# Mutating a nanobody against an AsnC family transcriptional regulator

The target is an AsnC family transcriptional regulator from Marinovum, possibly a single domain of it: MTTCVFVQLRCKPGTTYKVAEEIVLREIHSELYSTSGDFDLMLKLYIPESEDVGKYINDHLLDIAGIERSRTTLTFKAF

The starting nanobody, numbered sequentially along its chain: DVQLVESGGGLVQPGGSLRLSCAASESISRFFYTAWYRQGPGEQRELVAVILDNGRTSYADSVKGRFTISRDNAKNMVYLLMSNLRPEDTAVYYCNRNGVSPWGQGTQVTVSS

Here is the predicted structure of the unmutated complex.
Amino acid sequence: MTTCVFVQLRCKPGTTYKVAEEIVLREIHSELYSTSGDFDLMLKLYIPESEDVGKYINDHLLDIAGIERSRTTLTFKAF
Amino acid sequence: DVQLVESGGGLVQPGGSLRLSCAASESISRFFYTAWYRQGPGEQRELVAVILDNGRTSYADSVKGRFTISRDNAKNMVYLLMSNLRPEDTAVYYCNRNGVSPWGQGTQVTVSS
């Protein structure tokens, strides 16, 4: 079983597409978008319920070169 | 609404080439990325190649140097040129766009020794 979370990423100037490429290659996302505003990318992920969400994101996503900031939004229920 | 239809598969001998096509019902420039996947008998679907909307491409290690993904925005087409094919490339090949669309029927590639 999995938990749905959203992660927004702010990337160093000029690195957004390299970061996106790596995310796609890792196949860690269910959806990936480029966005406007304070963040450059938005991801939807499903994380195994047996995993610590923070550790999972740190281990599988945040070591990608180019990421400056992230914001994780936990979800509780789908309507 | 948006449909991606795969074609171009067939039977080919080892060392041969094929070009697969992915036709979209909408402009492919609206997709953040389009990717080719494949699924062999009894296997999970695996990523093969990706092209992002800025033209950047990337490949699975197993196909680097042999496969080339490309696109034609005017024709709403994404292609996979496969060269130096091997029996282990035998699979149903699918294209899919970032994040959503139901999987199409795919196109069978069979590399027969």

All structures and outcomes here are computed rather than measured, so real binding may differ.

Round 1. For the binder carrying N54→R, association with the target is predicted to be disfavored relative to the starting design. N54, in CDR2, rests against Y17 on a target helix. With the longer, positively charged arginine in its place, the model cannot position the binder reliably, so there are no new contacts from which to read a cause. The asparagine stays.

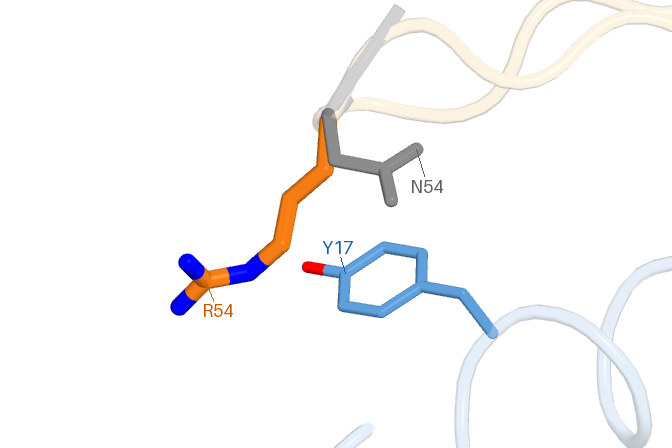
N54→R beside target Y17, with the variant laid onto the earlier pose, the old side chain in gray, the new one in orange and target residues in blue. Here and below, any dashes link polar atoms that lie close in one sampled model; some don't hold up in repeat predictions, and the text doesn't count them.

Round 2. The takeaway for G99→N is that predicted binding deteriorates. G99, in CDR3, only grazes target strand residues S30 and E31. Asparagine packs against S30 and hydrogen-bonds to the backbone of target H29. Meanwhile, binder F32 loses target Y33 and S34, and binder Y33 loses target L32. The local gain seems to be paid for with aromatic packing elsewhere, and the mutation is dropped.

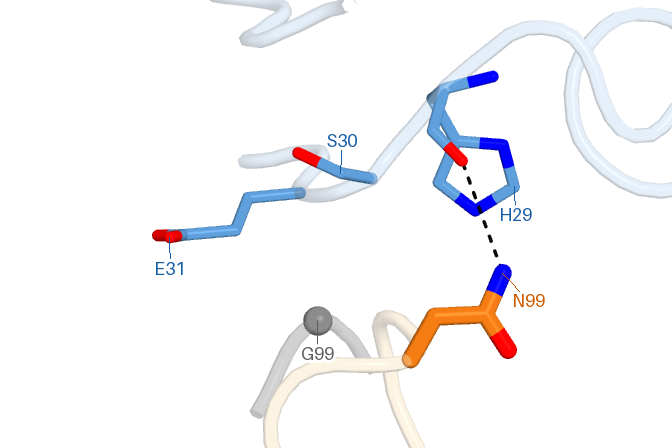
G99→N with target H29, S30 and E31.

Round 3. Under Y33→Q, interaction with the target is expected to be strongly disfavored. The binder's Y33, in CDR1, lies against target V24 and L32 and hydrogen-bonds to H29. The glutamine variant yields no trustworthy pose. Glutamine can form hydrogen bonds too, so a plausible inference is that this site depends on the broad tyrosine ring to cover its hydrophobic side chains. Tyrosine is retained.

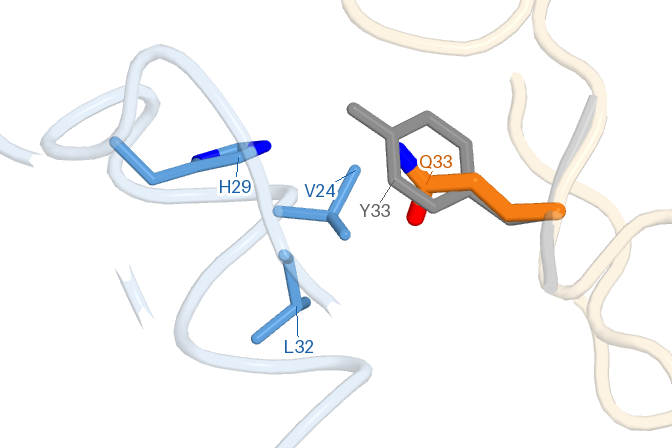
Y33→Q with target V24, H29 and L32, the variant laid onto the earlier pose.

Round 4. The verdict on V100→A is greatly improved predicted binding. Valine and alanine at this CDR3 position both pack against target E31, so the differences lie elsewhere. Binder N98, already hydrogen-bonded to the backbone of target L32, now makes a backbone-to-backbone bond with it and also packs against target Y33. Framework residue L47 gains a backbone hydrogen bond to target E27, although binder L52 loses contact with E21. Trimming the branched side chain probably lets CDR3 settle against the target strand. This variant becomes the best design so far.

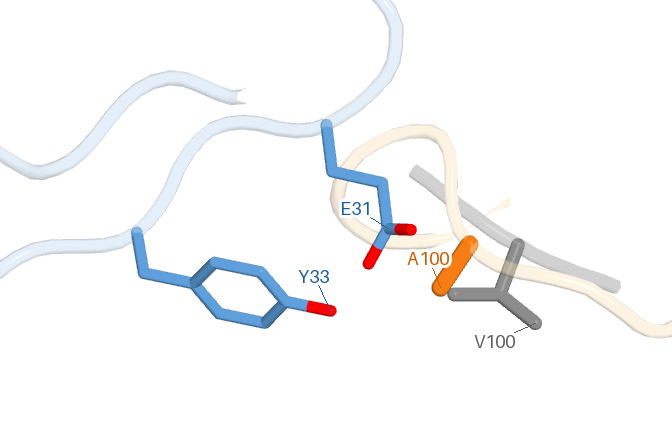
V100→A with target E31 and Y33.

Round 5. Given T57→I, the variant is expected to surpass the best design so far in binding the target. This CDR2 position hardly reaches target E21 with either side chain, so the contacts do not explain the gain. Isoleucine keeps threonine's branched shape while replacing its hydroxyl with hydrocarbon, and any benefit may arise within the binder itself. I57 is carried forward with A100.

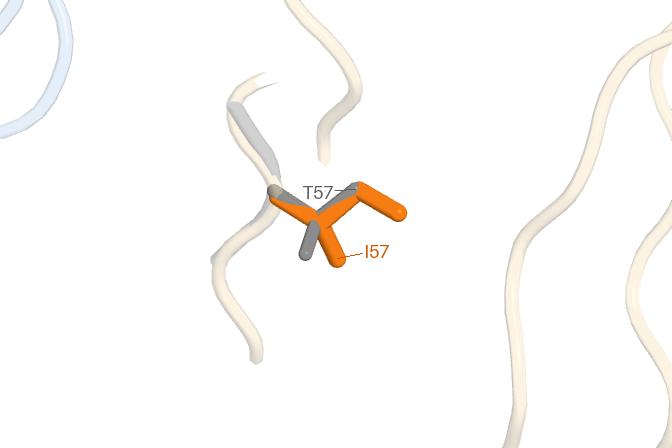
T57→I, with no target residue near enough to be drawn.

Round 6. The Y59→R variant is predicted to leave the binder much less able to bind the target. Y59, at the end of CDR2, just brushes target L25, and arginine makes no lasting contact at all. So small a change in contact hardly accounts for so large a penalty. The aromatic ring may help support the binder's own structure in a way that a flexible, charged chain cannot. The mutation is set aside.

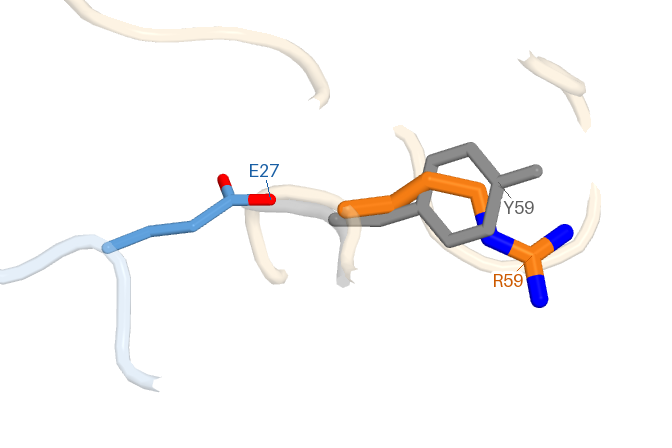
Y59→R with target E27, the old binder laid onto the new pose.

Round 7. For the binder carrying L52→F, the modelled association is favored over that of the best design so far. In that design, L52 of CDR2 packs only against target Y17. Phenylalanine keeps this contact and extends to A20 and E21, a turn further along the same helix. The larger, flat ring appears to cover surface that leucine leaves open, including the small methyl group of A20. F52 joins I57 and A100 in the new best design so far.

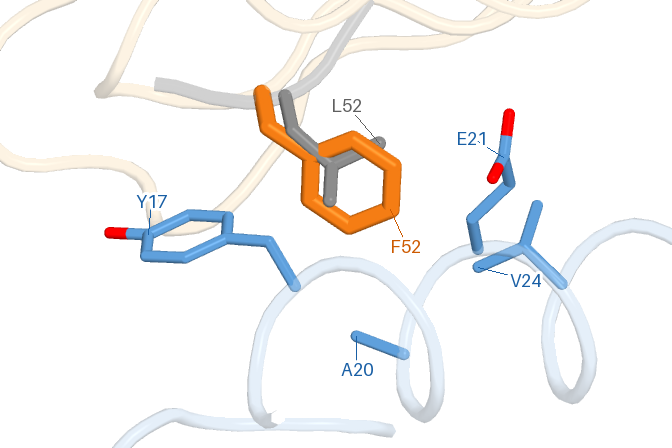
L52→F with target Y17, A20, E21 and V24.

Round 8. With Y59→F, the takeaway is that predicted binding holds about steady. Phenylalanine skims target L25 just as tyrosine does. Taken with round 6, this suggests that the ring is the useful part of residue 59 and that the hydroxyl is dispensable. With no clear gain, the design keeps Y59.

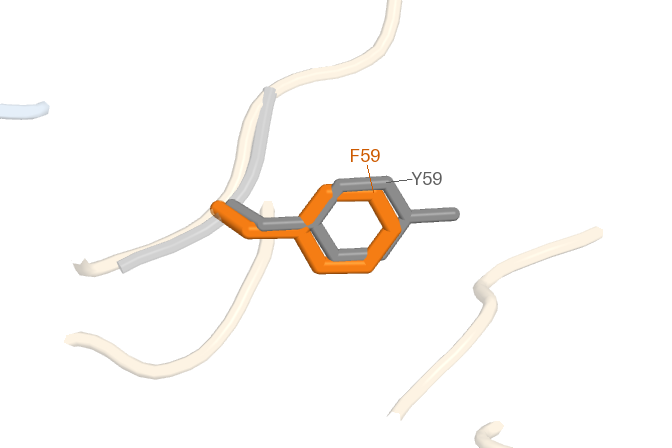
Y59→F, with no target residue close enough to appear.

Round 9. Under G99→S, the computed interaction with the target is strongly disfavored. Where glycine merely skirts target S30 and E31, serine forms a hydrogen bond to the backbone of H29. However, binder N98 no longer packs against target Y33, and binder S58 parts from L25. Even a small side chain seems to disturb the fit, perhaps because the loop needs glycine's compactness or its backbone freedom. G99 remains.

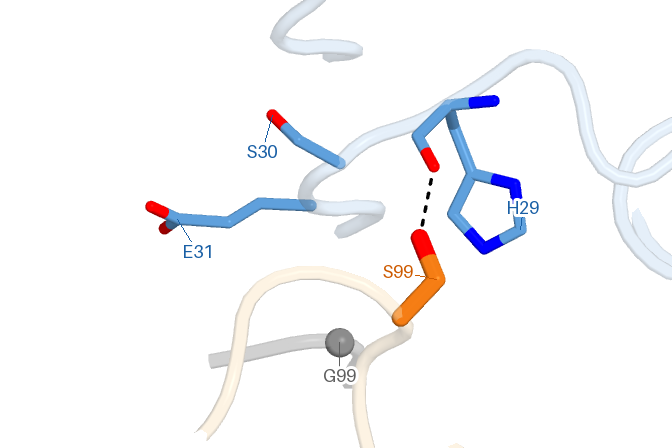
G99→S with target H29, S30 and E31.

Round 10. The verdict on G99→I is sharply reduced predicted binding. Isoleucine replaces glycine's faint contacts with packing against target H29 and S30, and the whole binder shifts. Binder F32 leaves target L32, Y33 and S34 and meets E21, while F52 reaches L25 and N54 hydrogen-bonds to E21. The added bulk apparently pries F32 off the target strand, and the new helix contacts do not compensate. The mutation is discarded.

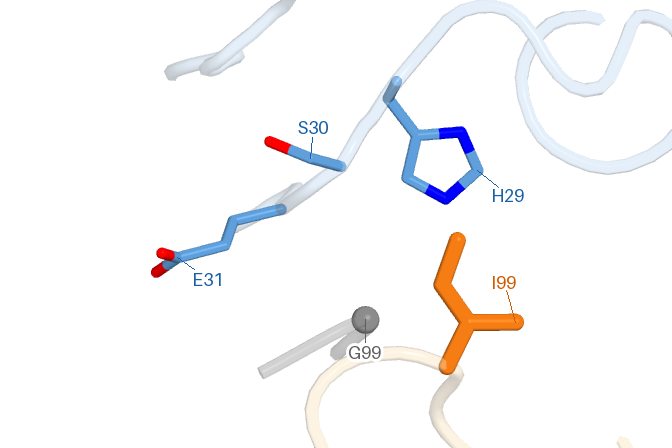
G99→I with target H29, S30 and E31.

Round 11. Given G99→R, the variant is expected to fall far short of the best design so far. Arginine reaches well beyond glycine, packing against target E27, H29 and S30 and hydrogen-bonding to the backbones of E27 and H29. Yet binder N98 loses its backbone bond with target L32 and its packing against target Y33, both acquired in round 4. A side chain can collect many contacts and still be a poor trade if it unseats its neighbor. Glycine is kept.

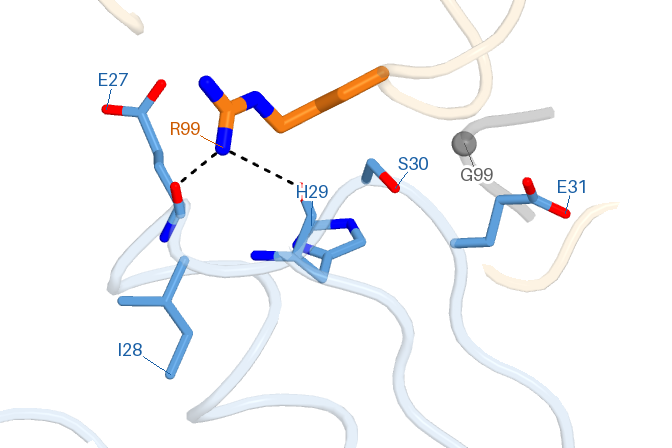
G99→R with target E27, I28, H29, S30 and E31.

Round 12. The F32→N variant is modelled as far less able to bind the target. The binder's F32, in CDR1, spans the target's helix and sheet, touching Y17 and A20 on the former and L32, Y33, S34 and L41 on the latter. Asparagine holds none of these steadily, and binder A100 also loses target E31. A short polar side chain presumably cannot fill this largely hydrophobic pocket, so F32 stays.

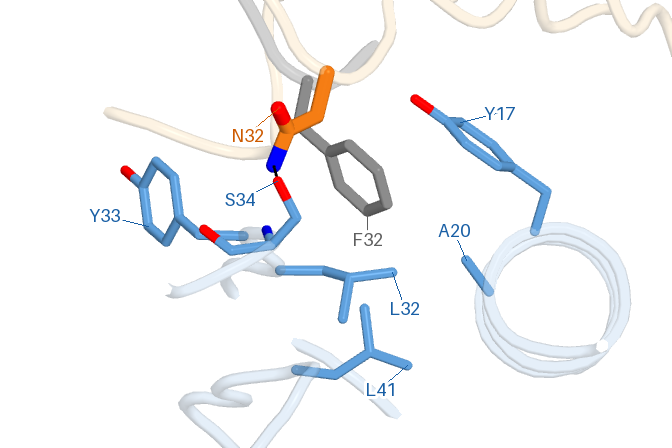
F32→N with target Y17, A20, L32, Y33, S34 and L41.

Round 13. For the binder carrying S58→R, association is predicted to be much less favorable than for the best design so far. S58, in CDR2, hydrogen-bonds to target E21 and packs against E21 and L25. Arginine might seem a natural partner for glutamate, but it retains only the L25 contact. Binder F32 also loses target Y33, S34 and L41 while gaining V24, and binder Y33 adds packing against H29. Arginine is probably too long for the place where serine meets E21, and it is not adopted.

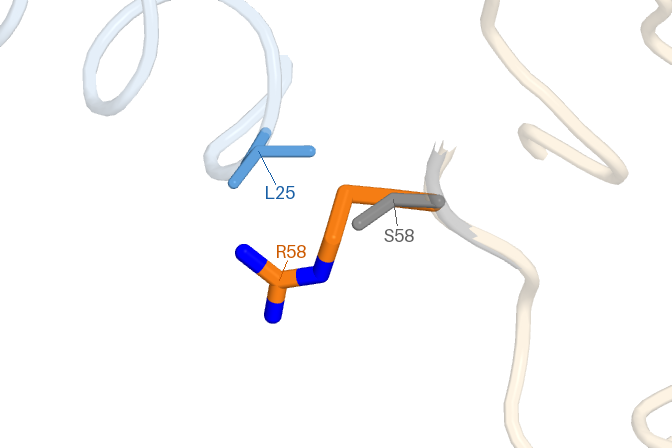
S58→R with target L25, the old binder laid onto the new pose.

Round 14. The takeaway for R56→P is that binding deteriorates in the prediction. R56, in CDR2, lies along target Y17, K18 and E21 and forms a salt bridge with E21. Proline touches only Y17, and nearby binder S58 stops packing against E21. This mutation both removes a charge and constrains the backbone, so the lost salt bridge need not be the cause. Proline's rigid ring could instead be distorting the loop. R56 is kept.

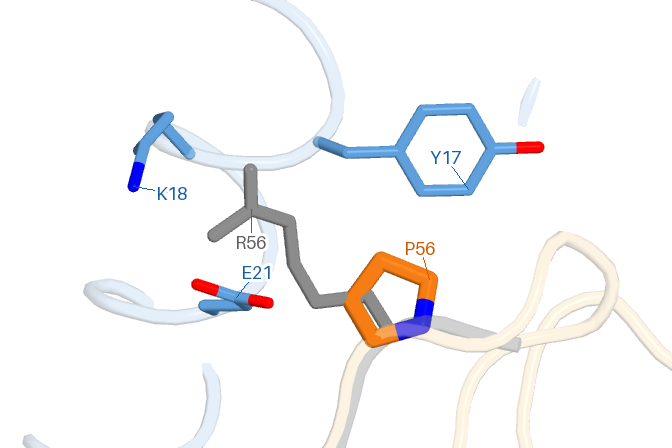
R56→P with target Y17, K18 and E21.

Round 15. Under F32→W, interaction with the target is expected to be heavily disfavored. Of phenylalanine's partners on the target, tryptophan keeps A20 and L32 but loses Y17, Y33, S34 and L41. The binder's Y33 also gives up its hydrogen bond to H29 and its packing against target L32, and binder V50 loses V24. The double ring is likely too large to seat properly. With round 12, this points to a pocket that selects for size as well as hydrophobicity, and phenylalanine remains.

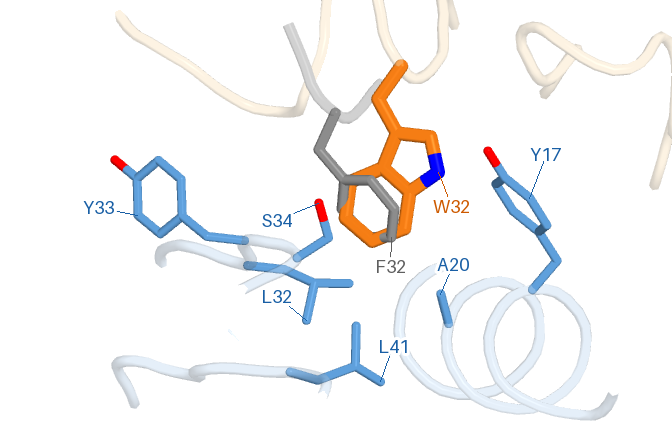
F32→W with target Y17, A20, L32, Y33, S34 and L41.

Round 16. The verdict on G99→N, now tried alongside F52, I57 and A100, is greatly reduced predicted binding. In place of glycine's light touch on target S30 and E31, asparagine hydrogen-bonds to H29, including its backbone. Binder N98 rearranges, packing against target E31 and hydrogen-bonding to target Y33 and the L32 backbone, but its backbone-to-backbone bond with L32 is gone. A100 also loses E31. The penalty is larger than in round 2, possibly because there is now a better CDR3 fit to spoil. The mutation is again dropped.

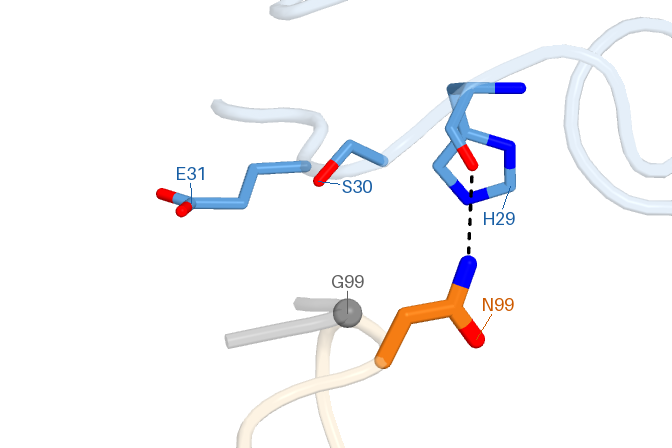
G99→N in the later design, with target H29, S30 and E31.

Round 17. Given R56→G, the variant is expected to roughly equal the best design so far in binding the target. Glycine has no steady target contact, giving up arginine's packing against Y17, K18 and E21 as well as the salt bridge. Those contacts therefore seem to add little overall, as is common for exposed charge pairs that compete with water. This also makes backbone restriction the likelier explanation for proline's effect in round 14. Without an improvement, R56 stays.

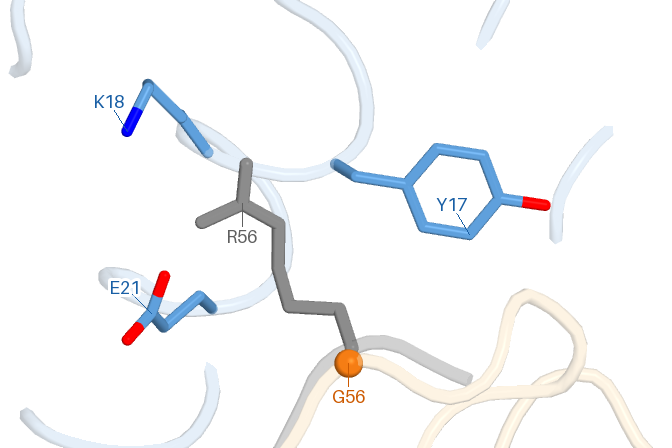
R56→G with target Y17, K18 and E21.

The best design overall carries V100→A, T57→I and L52→F. It is predicted to bind far better than the starting nanobody, and its interface is modelled with confidence.

Its sequence is: DVQLVESGGGLVQPGGSLRLSCAASESISRFFYTAWYRQGPGEQRELVAVIFDNGRISYADSVKGRFTISRDNAKNMVYLLMSNLRPEDTAVYYCNRNGASPWGQGTQVTVSS

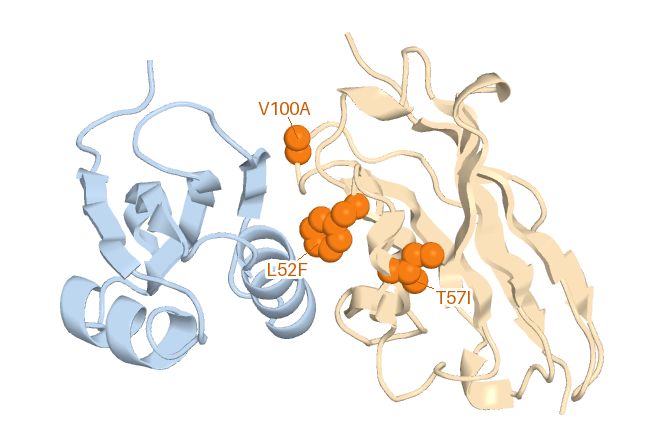
The final complex, with the target in pale blue, the binder in pale orange and the side chains that differ from the start as orange spheres.

For this target, the predictions favor well-fitted aromatic rings at the center of the interface. Phenylalanine at binder position 32 fills the pocket between target helix and sheet, where both asparagine and tryptophan fare poorly. Tyrosine at 33 covers target V24 and L32 while bonding to H29, and phenylalanine at 52 lies across target Y17, A20 and E21. Binder L47, V50 and D53 add supporting contacts, though none was varied.

Against the target strand, the predictions favor a compact CDR3. Glycine at 99 and alanine at 100 appear to let N98 pair its backbone with target L32. Every replacement tried at 99 lowers predicted binding, even when it adds hydrogen bonds.

Elsewhere in CDR2, the predictions favor a short serine at 58 to meet target E21, isoleucine over threonine at 57, and an aromatic ring at 59. Position 56 can do without its salt bridge but is better kept free of proline. They argue against arginine at 54, 58, 59 or 99, despite the acidic target residues nearby, and against new contacts that come at the cost of the binder's F32 packing or N98 backbone pairing.